Mutating a nanobody against a bacterial DUF4886 protein

The target is a bacterial DUF4886 domain-containing protein.

Target sequence: MSIVLLNVLFIGNSHTYLNYMPRMLSTLVASEDRGFELAVDQCTGEGAGLAWHWENSPTRDAIREKAWDYVVLQDRSGGPLEEPDSFVRHAGLLDKEIRKKNAKTMLFLTWAKRSRPDTQAAIADAYKMTAHKLHAVLVPVGLAWETIHRIDPGIELYHQDGRHANPTGSYLTACVFYSVMFNTSPEGLTGSFHYKGKVWVNLEKGRASLLQKVAWKTVSTLHTLYGLP

Starting nanobody, numbered sequentially rather than by an antibody scheme: EVQLVESGGGQVETGGSLRLSCQASGSISSIFVLAWFRQRPGKEREFVATILDDGDYKTYGSSVKGRFTISRDNAKSTVYLQMNSLKPEDTAVYYCYAYLLLYSSWGQGTQVTVSS

Co-folded model of the target and the binder:
């Protein structure tokens, strides 16, 4: 049985790289004997949005550097709200470069700040409309976060700053990416992530199961009801 | 839209038990999340318990864990909250909640009063 290696480039900022979220995703894939491995790489900058990445020649060079299966685009957290036209335009510019390499564009639908849960719908609308326009793959992370907030407030997903993810938030994020990439539930996969001599995540089975189910339910429901890729 | 009607509230002594019921309009088998929340006097509404569509995952607020049990009966379109070892601080209006990702529904609430 051969192993299929999938190459994934993440383009974003701290909402992508904190807690080694891309590595959590590759660990989830490795914990299941599906015949796949992920090789993850990233182009990130502190507070960077898509406009910044478009102007950043290392980002464009990384897109061209090898044959990616997926390239993930994450705008700065305020971008879809404050500058929606810039978000759409720069996602489109990067998508053209990604498609030249026959890669699939993924849009990382981010979460609202803890203090502004009312903004999640607008963030989601911006990402949904852009995914539809570009025929890109939507990764509805912020909607999975919102679901957890509604149904189990005892689960904290934010860092103490109410903006960034804590390790549990990054784990849920990785579960959503898994659900999208493989079009299947991450239930039964590892709830533990150990990296660089530290235990980042070691979830109780029930909590891991909840995050996994919410990730899959979000992905499957959204794809079924809205006809999104 | 799912309509939710709670029942089973009332007055009970400390240490007593009550069972709340929440009747849904239509089938609950497709409802992803069913939950109970409560609003104690002078407090914000707070989480009590959640049960997912497969019935296997249940979670509880820390103040009720070990004393309360959530369950669902899909054939009767009903979710239950079994409340044991009741304390005066459990006095609240208890709300049934359904979440279907596209929308959510709240019941009207049922009063539970625990006397010392």
């Amino acid at each position: 049985m051969s192993i299929v290696l999938l190459n994934v480039l993440f383009i974003g900022n701290s909402h992508t790289y904190l807690n080694y979220m891309p590595r959590m995703l590759s660990t989830l894939v490795a914990s299941e004997d599906r015949g796949f491995e992920l090789a993850v790489d990233q182009c990130t900058g502190e507070g960077a949005g898509l406009a910044w990445h478009w102007e950043n020649s290392p980002t464009r060079d990384a897109i061209r550097e090898k044959a990616w299966d997926y390239v993930v685009l994450q705008d700065r957290s305020g971008g879809p709200l404050e500058e929606p036209d810039s978000f759409v335009r720069h996602a489109g510019l990067l998508d053209k470069e990604i498609r030249k390499k026959n890669a699939k564009t993924m849009l990382f639908l981010t979460w609202a700040k803890r203090s502004r849960p009312d903004t999640q719908a607008a963030i989601a609308d911006a990402y949904k409309m852009t995914a539809h326009k570009l025929h890109a793959v939507l990764v509805p992370v912020g909607l999975a976060w919102e679901t957890i907030h509604r149904i189990d407030p005892g689960i904290e997903l934010y860092h103490q700053d109410g903006r960034h993810a804590n390790p549990t938030g990054s784990y849920l994020t990785a579960c959503v990416f898994y659900s999208v990439m493989f079009n299947t539930s991450p239930e039964g996969l590892t709830g533990s992530f150990h990296y660089k001599g530290k235990v980042w995540v070691n979830l109780e089975k029930g909590r891991a199961s909840l995050l996994q189910k919410v990730a899959w339910k979000t992905v499957s429901t959204l794809h079924t009801l809205y006809g999104l890729p | 839209e799912v309509q939710l009607v709670e029942s089973g509230g009332g007055q009970v002594e400390t240490g007593g038990s009550l069972r709340l019921s929440c009747q849904a309009s239509g089938s609950i088998s497709s409802i992803f999340v069913l939950a109970w929340f409560r609003q104690r006097p002078g407090k914000e509404r707070e989480f009590v318990a959640t049960i997912l569509d497969d019935g296997d995952y249940k979670t509880y607020g820390s103040s009720v864990k070990g004393r309360f049990t959530i369950s669902r009966d899909n054939a009767k379109s009903t979710v239950y909250l079994q409340m044991n070892s009741l304390k005066p601080e459990d006095t609240a209006v208890y709300y049934c909640y359904a979440y279907l990702l596209l929308y959510s529904s709240w019941g009207q609430g049922t009063q539970v009063t625990v006397s010392s």

All structures and binding effects described here are predictions, and none comes from a measurement.

The first trial changes I to V at position 31, Y to T at position 57 and Y to D at position 99. I31, in CDR1, has no steady target contact. Y57, in CDR2, lies against the target's G206 and L210, while Y99, in CDR3, hydrogen-bonds to the target's T147 and rests on R150. These mutations may render the binder far more potent, and the variant becomes the template, the best design so far. V31 still makes no steady contact, T57 meets the target's S209 and L210 and hydrogen-bonds to K213, and D99 forms a salt bridge with R150 while touching I151. Both new polar interactions plausibly help, though this trial cannot apportion the credit.

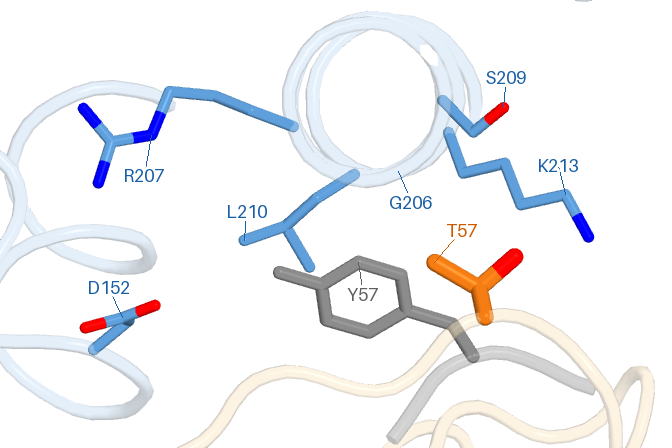
Y to T at position 57 near the target's S209, L210 and K213, with the old side chain gray, the new one orange and target residues blue. Here and below, any dashes link polar atoms that lie close in one sampled model; some don't hold up in repeat predictions, and the text doesn't count them.

The second trial changes F to E at position 32, T to L at position 57 and L to V at position 101. F32, in CDR1, covers the target's V214 and K217, T57 bonds to K213, and L101, in CDR3, contacts T147, K217 and T221. Relative to the template, the predicted interaction is much weaker, and the mutations are dropped. No reliable pose emerges, so the cause is uncertain, but the variant gives up both nonpolar surface and a hydrogen-bonding hydroxyl.

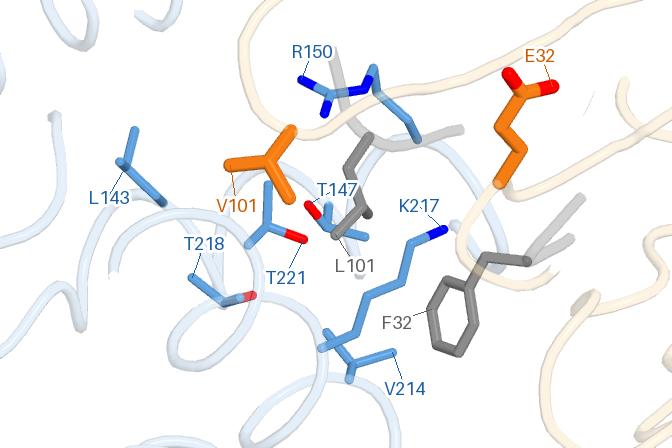
L to V at position 101 and F to E at position 32, with the target's T147, V214, K217 and T221.

The third trial changes T to P at position 50, D to S at position 54 and D to G at position 99. In CDR2, T50 hydrogen-bonds to the backbone of the target's I151, and D54 pairs with the target's K213 despite the like-charged E187 nearby. D99 pairs with the target's R150. The mutations leave a far weaker predicted binder, and the template stands. The complex cannot be modelled with confidence, perhaps because two salt bridges and a hydrogen bond are removed at once.

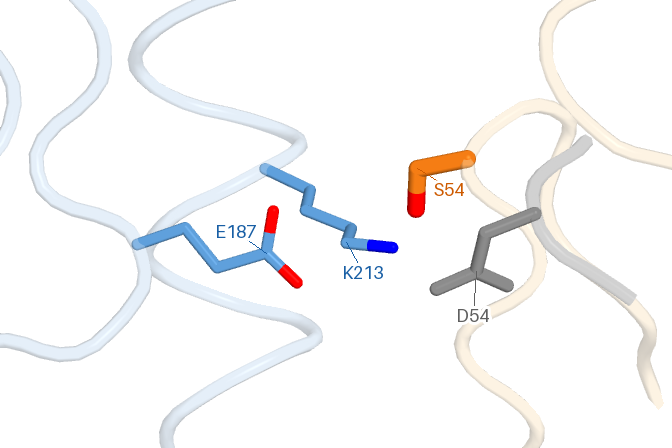
D to S at position 54, laid onto the template's pose, with the target's E187 and K213.

The fourth trial changes only T to R at position 59, a CDR2 residue that hydrogen-bonds to the target's D152. The computed verdict is a large loss, and T59 stays. No dependable binding geometry is found. Arginine could in principle pair with aspartate, but it may be too long here, or be repelled by the target's nearby R207.

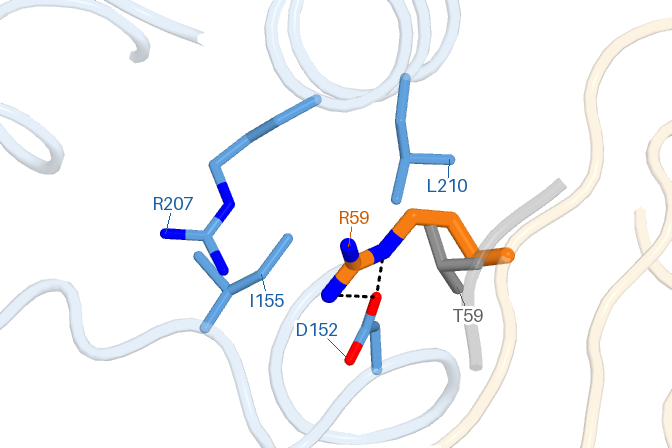
T to R at position 59, with the target's D152, R207 and L210.

The fifth trial changes F to H at position 32, D to I at position 99 and L to F at position 101. F32 and L101 both touch the target's K217, and D99 bridges to R150. The set amounts to a severe downgrade in predicted binding and is discarded. Without a credible pose, the lost charge pair, the more polar ring at 32 and the added bulk at 101 all remain possible causes.

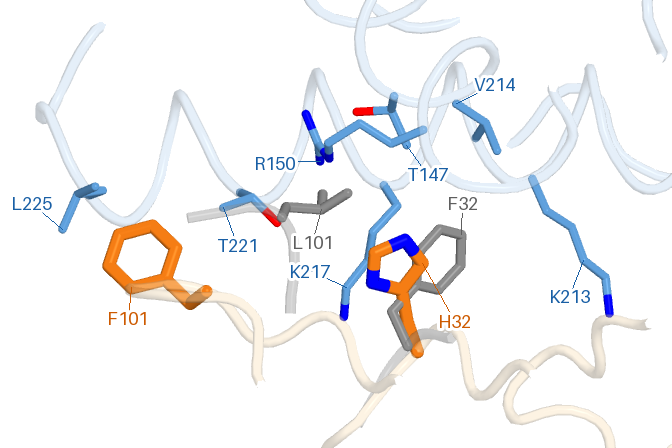
L to F at position 101 and F to H at position 32, laid onto the template's pose, with the target's T147, V214, K217 and T221.

The sixth trial changes T back to Y at position 57, where threonine contacts the target's S209, L210 and K213. In the modelled complex, this variant binds far less favorably than the template, so T57 is kept. The tyrosine hydrogen-bonds to the target's D152 and lies on G206 and L210, but the bond to K213 disappears, and the binder's L101 loses touch with the target's T221. This single mutation shows that threonine matters in this background, probably because a small polar side chain sits better against the helix.

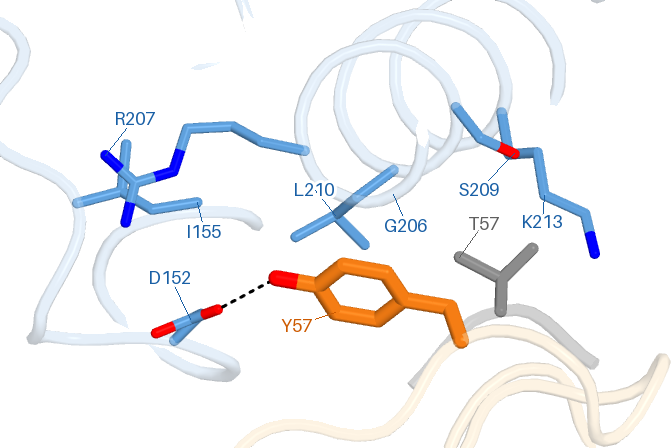
T to Y at position 57, with the target's D152, G206, S209, L210 and K213.

The seventh trial changes F to D at position 32, T to R at position 50 and L to Q at position 102. F32 rests on the target's V214 and K217, T50 bonds to the I151 backbone, and L102, in CDR3, touches T221 and L225. These mutations may make the binder much less potent, and none is retained. The pose is unresolved, but two hydrophobic side chains have become polar, and arginine may crowd the site of the backbone bond.

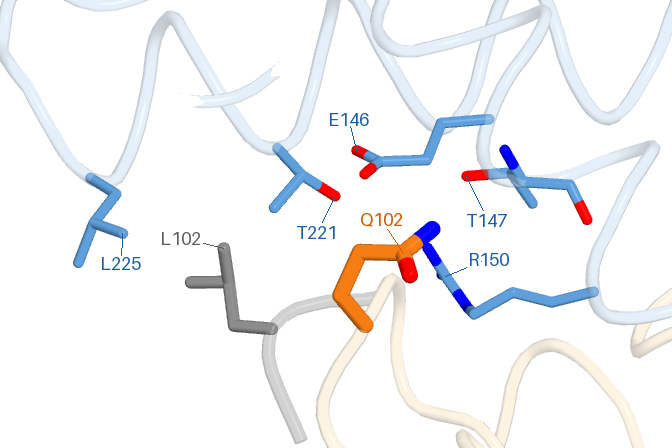
L to Q at position 102, laid onto the template's pose, with the target's R150, T221 and L225.

The eighth trial changes T to F at position 50, which bonds to the target's I151, and L to Y at position 101, which contacts T147, K217 and T221. The computed interaction becomes much weaker, and the template is unchanged. No trustworthy pose results. Phenylalanine cannot replace the threonine's hydrogen bond, and either ring may be too large.

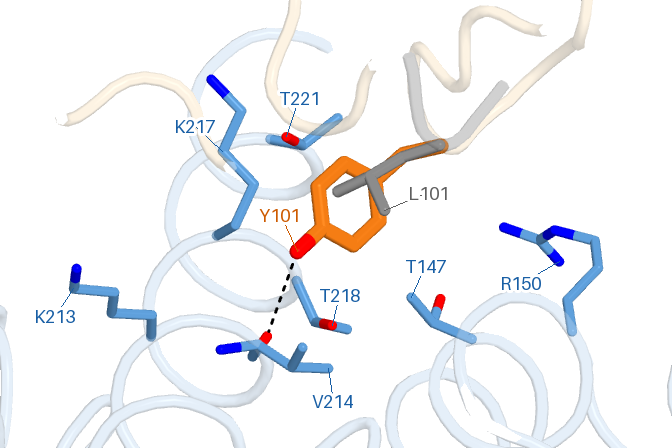
L to Y at position 101, with the target's T147, K217 and T221.

The ninth trial changes L to Y at position 102 and S to N at position 104, both in CDR3. L102 touches the target's T221 and L225, whereas S104 has no consistent partner. The pair yields a stronger predicted binder, which becomes the template. Y102 keeps the contact with the target's L225, and N104 just grazes R150. The ring may cover that leucine better, but the contacts do not clearly explain the gain or assign it to either mutation.

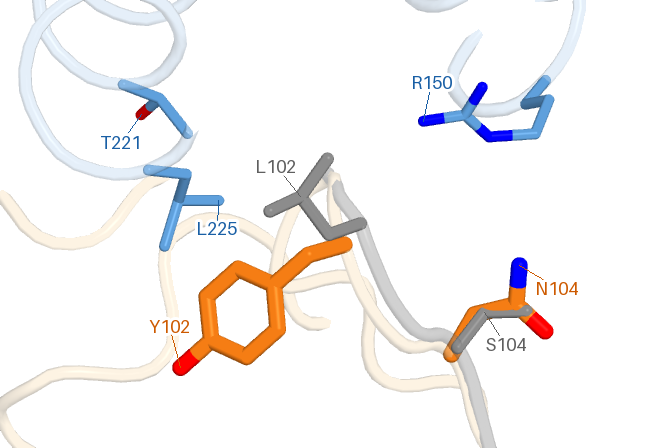
L to Y at position 102 and S to N at position 104, with the target's R150, T221 and L225.

The tenth trial changes V to A at position 33, a CDR1 residue resting on the target's I151. The computed verdict is a large gain, and A33 enters the template. Alanine still touches I151, and the binder's framework residue F37 now reaches the target's P153. Removing two methyl groups probably lets the surfaces settle closer together.

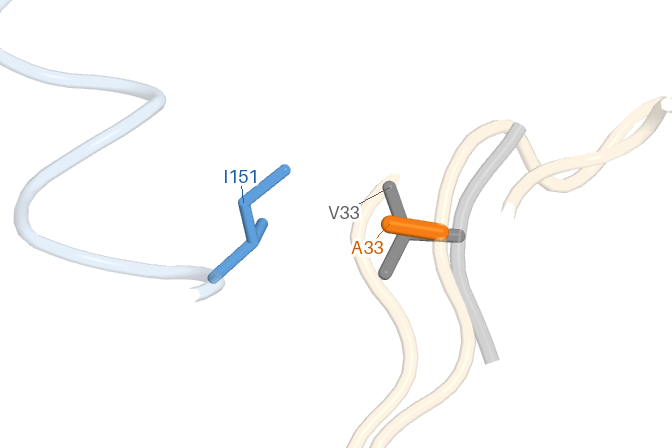
V to A at position 33, with the target's I151.

The eleventh trial changes I to T at position 28 and K to T at position 58. I28, in CDR1, has no steady contact, and K58, in CDR2, only brushes the target's G206. The pair is roughly neutral for predicted binding and is not adopted. Neither threonine engages the target, consistent with both positions being peripheral.

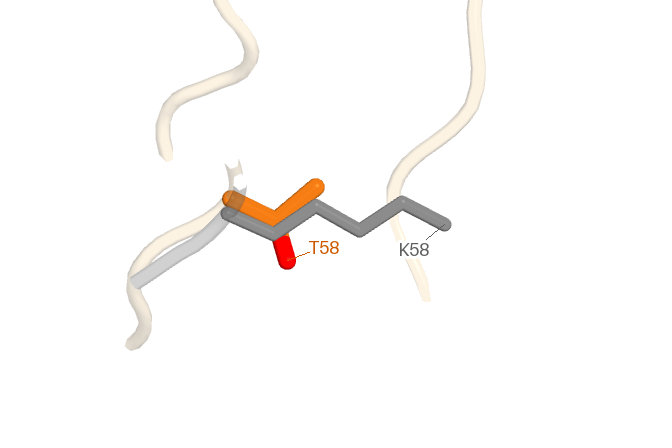
K to T at position 58, with no target residue close enough to be drawn.

The twelfth trial changes F to L at position 32, L to F at position 52 and T to A at position 59. F32 spans the target's K213, V214 and K217, L52, in CDR2, lies on L210 and K213, and T59 bonds to D152 and touches L210. In the model, the variant binds much less favorably and is set aside. L32 retains only the target's K217, F52 contacts I151 and L210, and A59 touches D152 without a hydrogen bond. The binder's F37 also leaves the target's P153. These losses apparently outweigh new salt bridges from the binder's D53 to the target's K213 and K217.

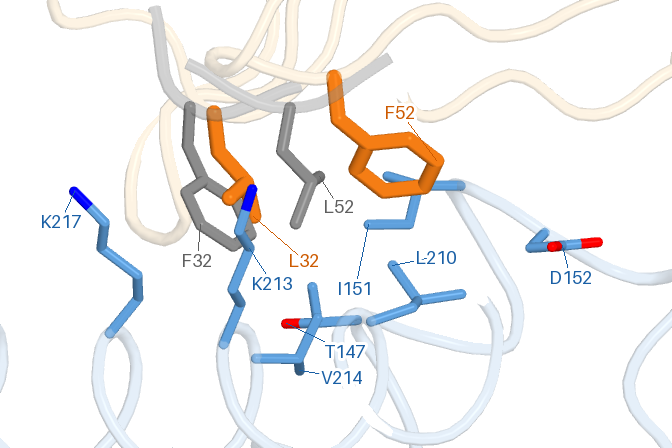
F to L at position 32 and L to F at position 52, with the target's I151, L210, K213, V214 and K217.

The thirteenth trial changes A to M at position 33, beside the target's I151, and T to Q at position 59, which bonds to D152. The mutations may render the binder far less potent, and the template stays. No convincing pose is obtained. Both replacements are longer and could hold the surfaces apart.

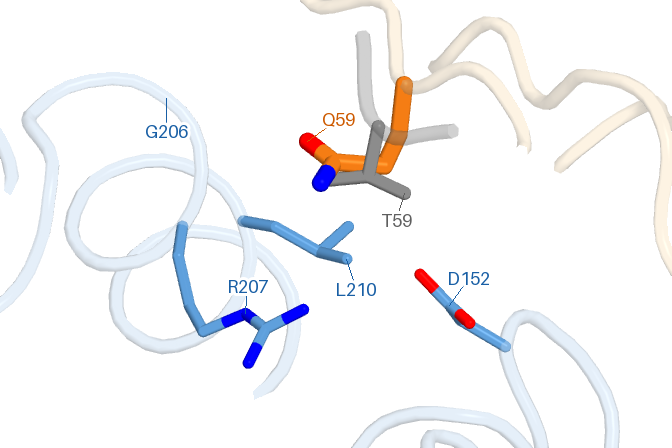
T to Q at position 59, with the target's D152, R207 and L210.

The fourteenth trial changes A to L at position 33 and Y to W at position 97. A33 touches the target's I151, and Y97, in CDR3, rests on R150. The predicted interaction is far weaker, and both mutations are rejected. The pose is again uncertain. Crowding at position 33 would fit the earlier advantage of alanine over valine, although the tryptophan could also be responsible.

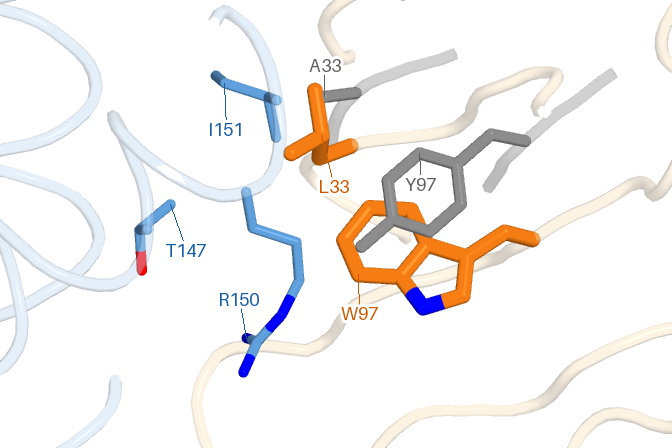
Y to W at position 97 and A to L at position 33, with the target's T147, R150 and I151.

The best design overall is the template from the tenth trial, carrying V31, A33, T57, D99, Y102 and N104. It has a confidently modelled interface and is predicted to bind far better than the starting nanobody.

Final sequence: EVQLVESGGGQVETGGSLRLSCQASGSISSVFALAWFRQRPGKEREFVATILDDGDTKTYGSSVKGRFTISRDNAKSTVYLQMNSLKPEDTAVYYCYADLLYYNSWGQGTQVTVSS

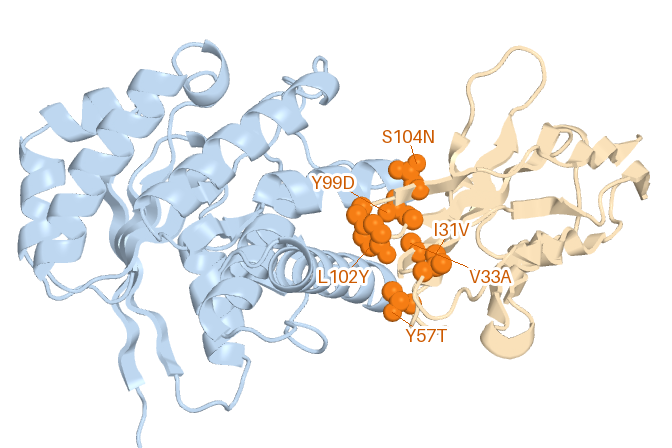
The final complex, with the target pale blue, the binder pale orange and side chains that differ from the start as orange spheres.

The predictions favor a binder that fits closely around the target's R150 to P153 and along the helical face from S209 to L225. Single mutations give the firmest guidance: alanine at binder position 33 against the target's I151, threonine rather than tyrosine at 57 beside L210 and K213, and threonine rather than arginine at 59 for the hydrogen bond to D152.

Less directly, they favor keeping the binder's T50 for the bond to the target's I151 backbone, and acidic side chains at 99 and 54 opposite the target's R150 and K213. The framework's K65 adds a salt bridge to the target's E204. Nonpolar and aromatic contact comes from the binder's F32, L52, L101 and Y102 along the target helix, F37 and F47 on the target's P153, and Y97 on its R150. The changes to avoid are added bulk at positions 33, 50, 57 and 59 and, on the evidence of combined mutations only, polar replacements for F32, rings at 101 and loss of the charge at 99.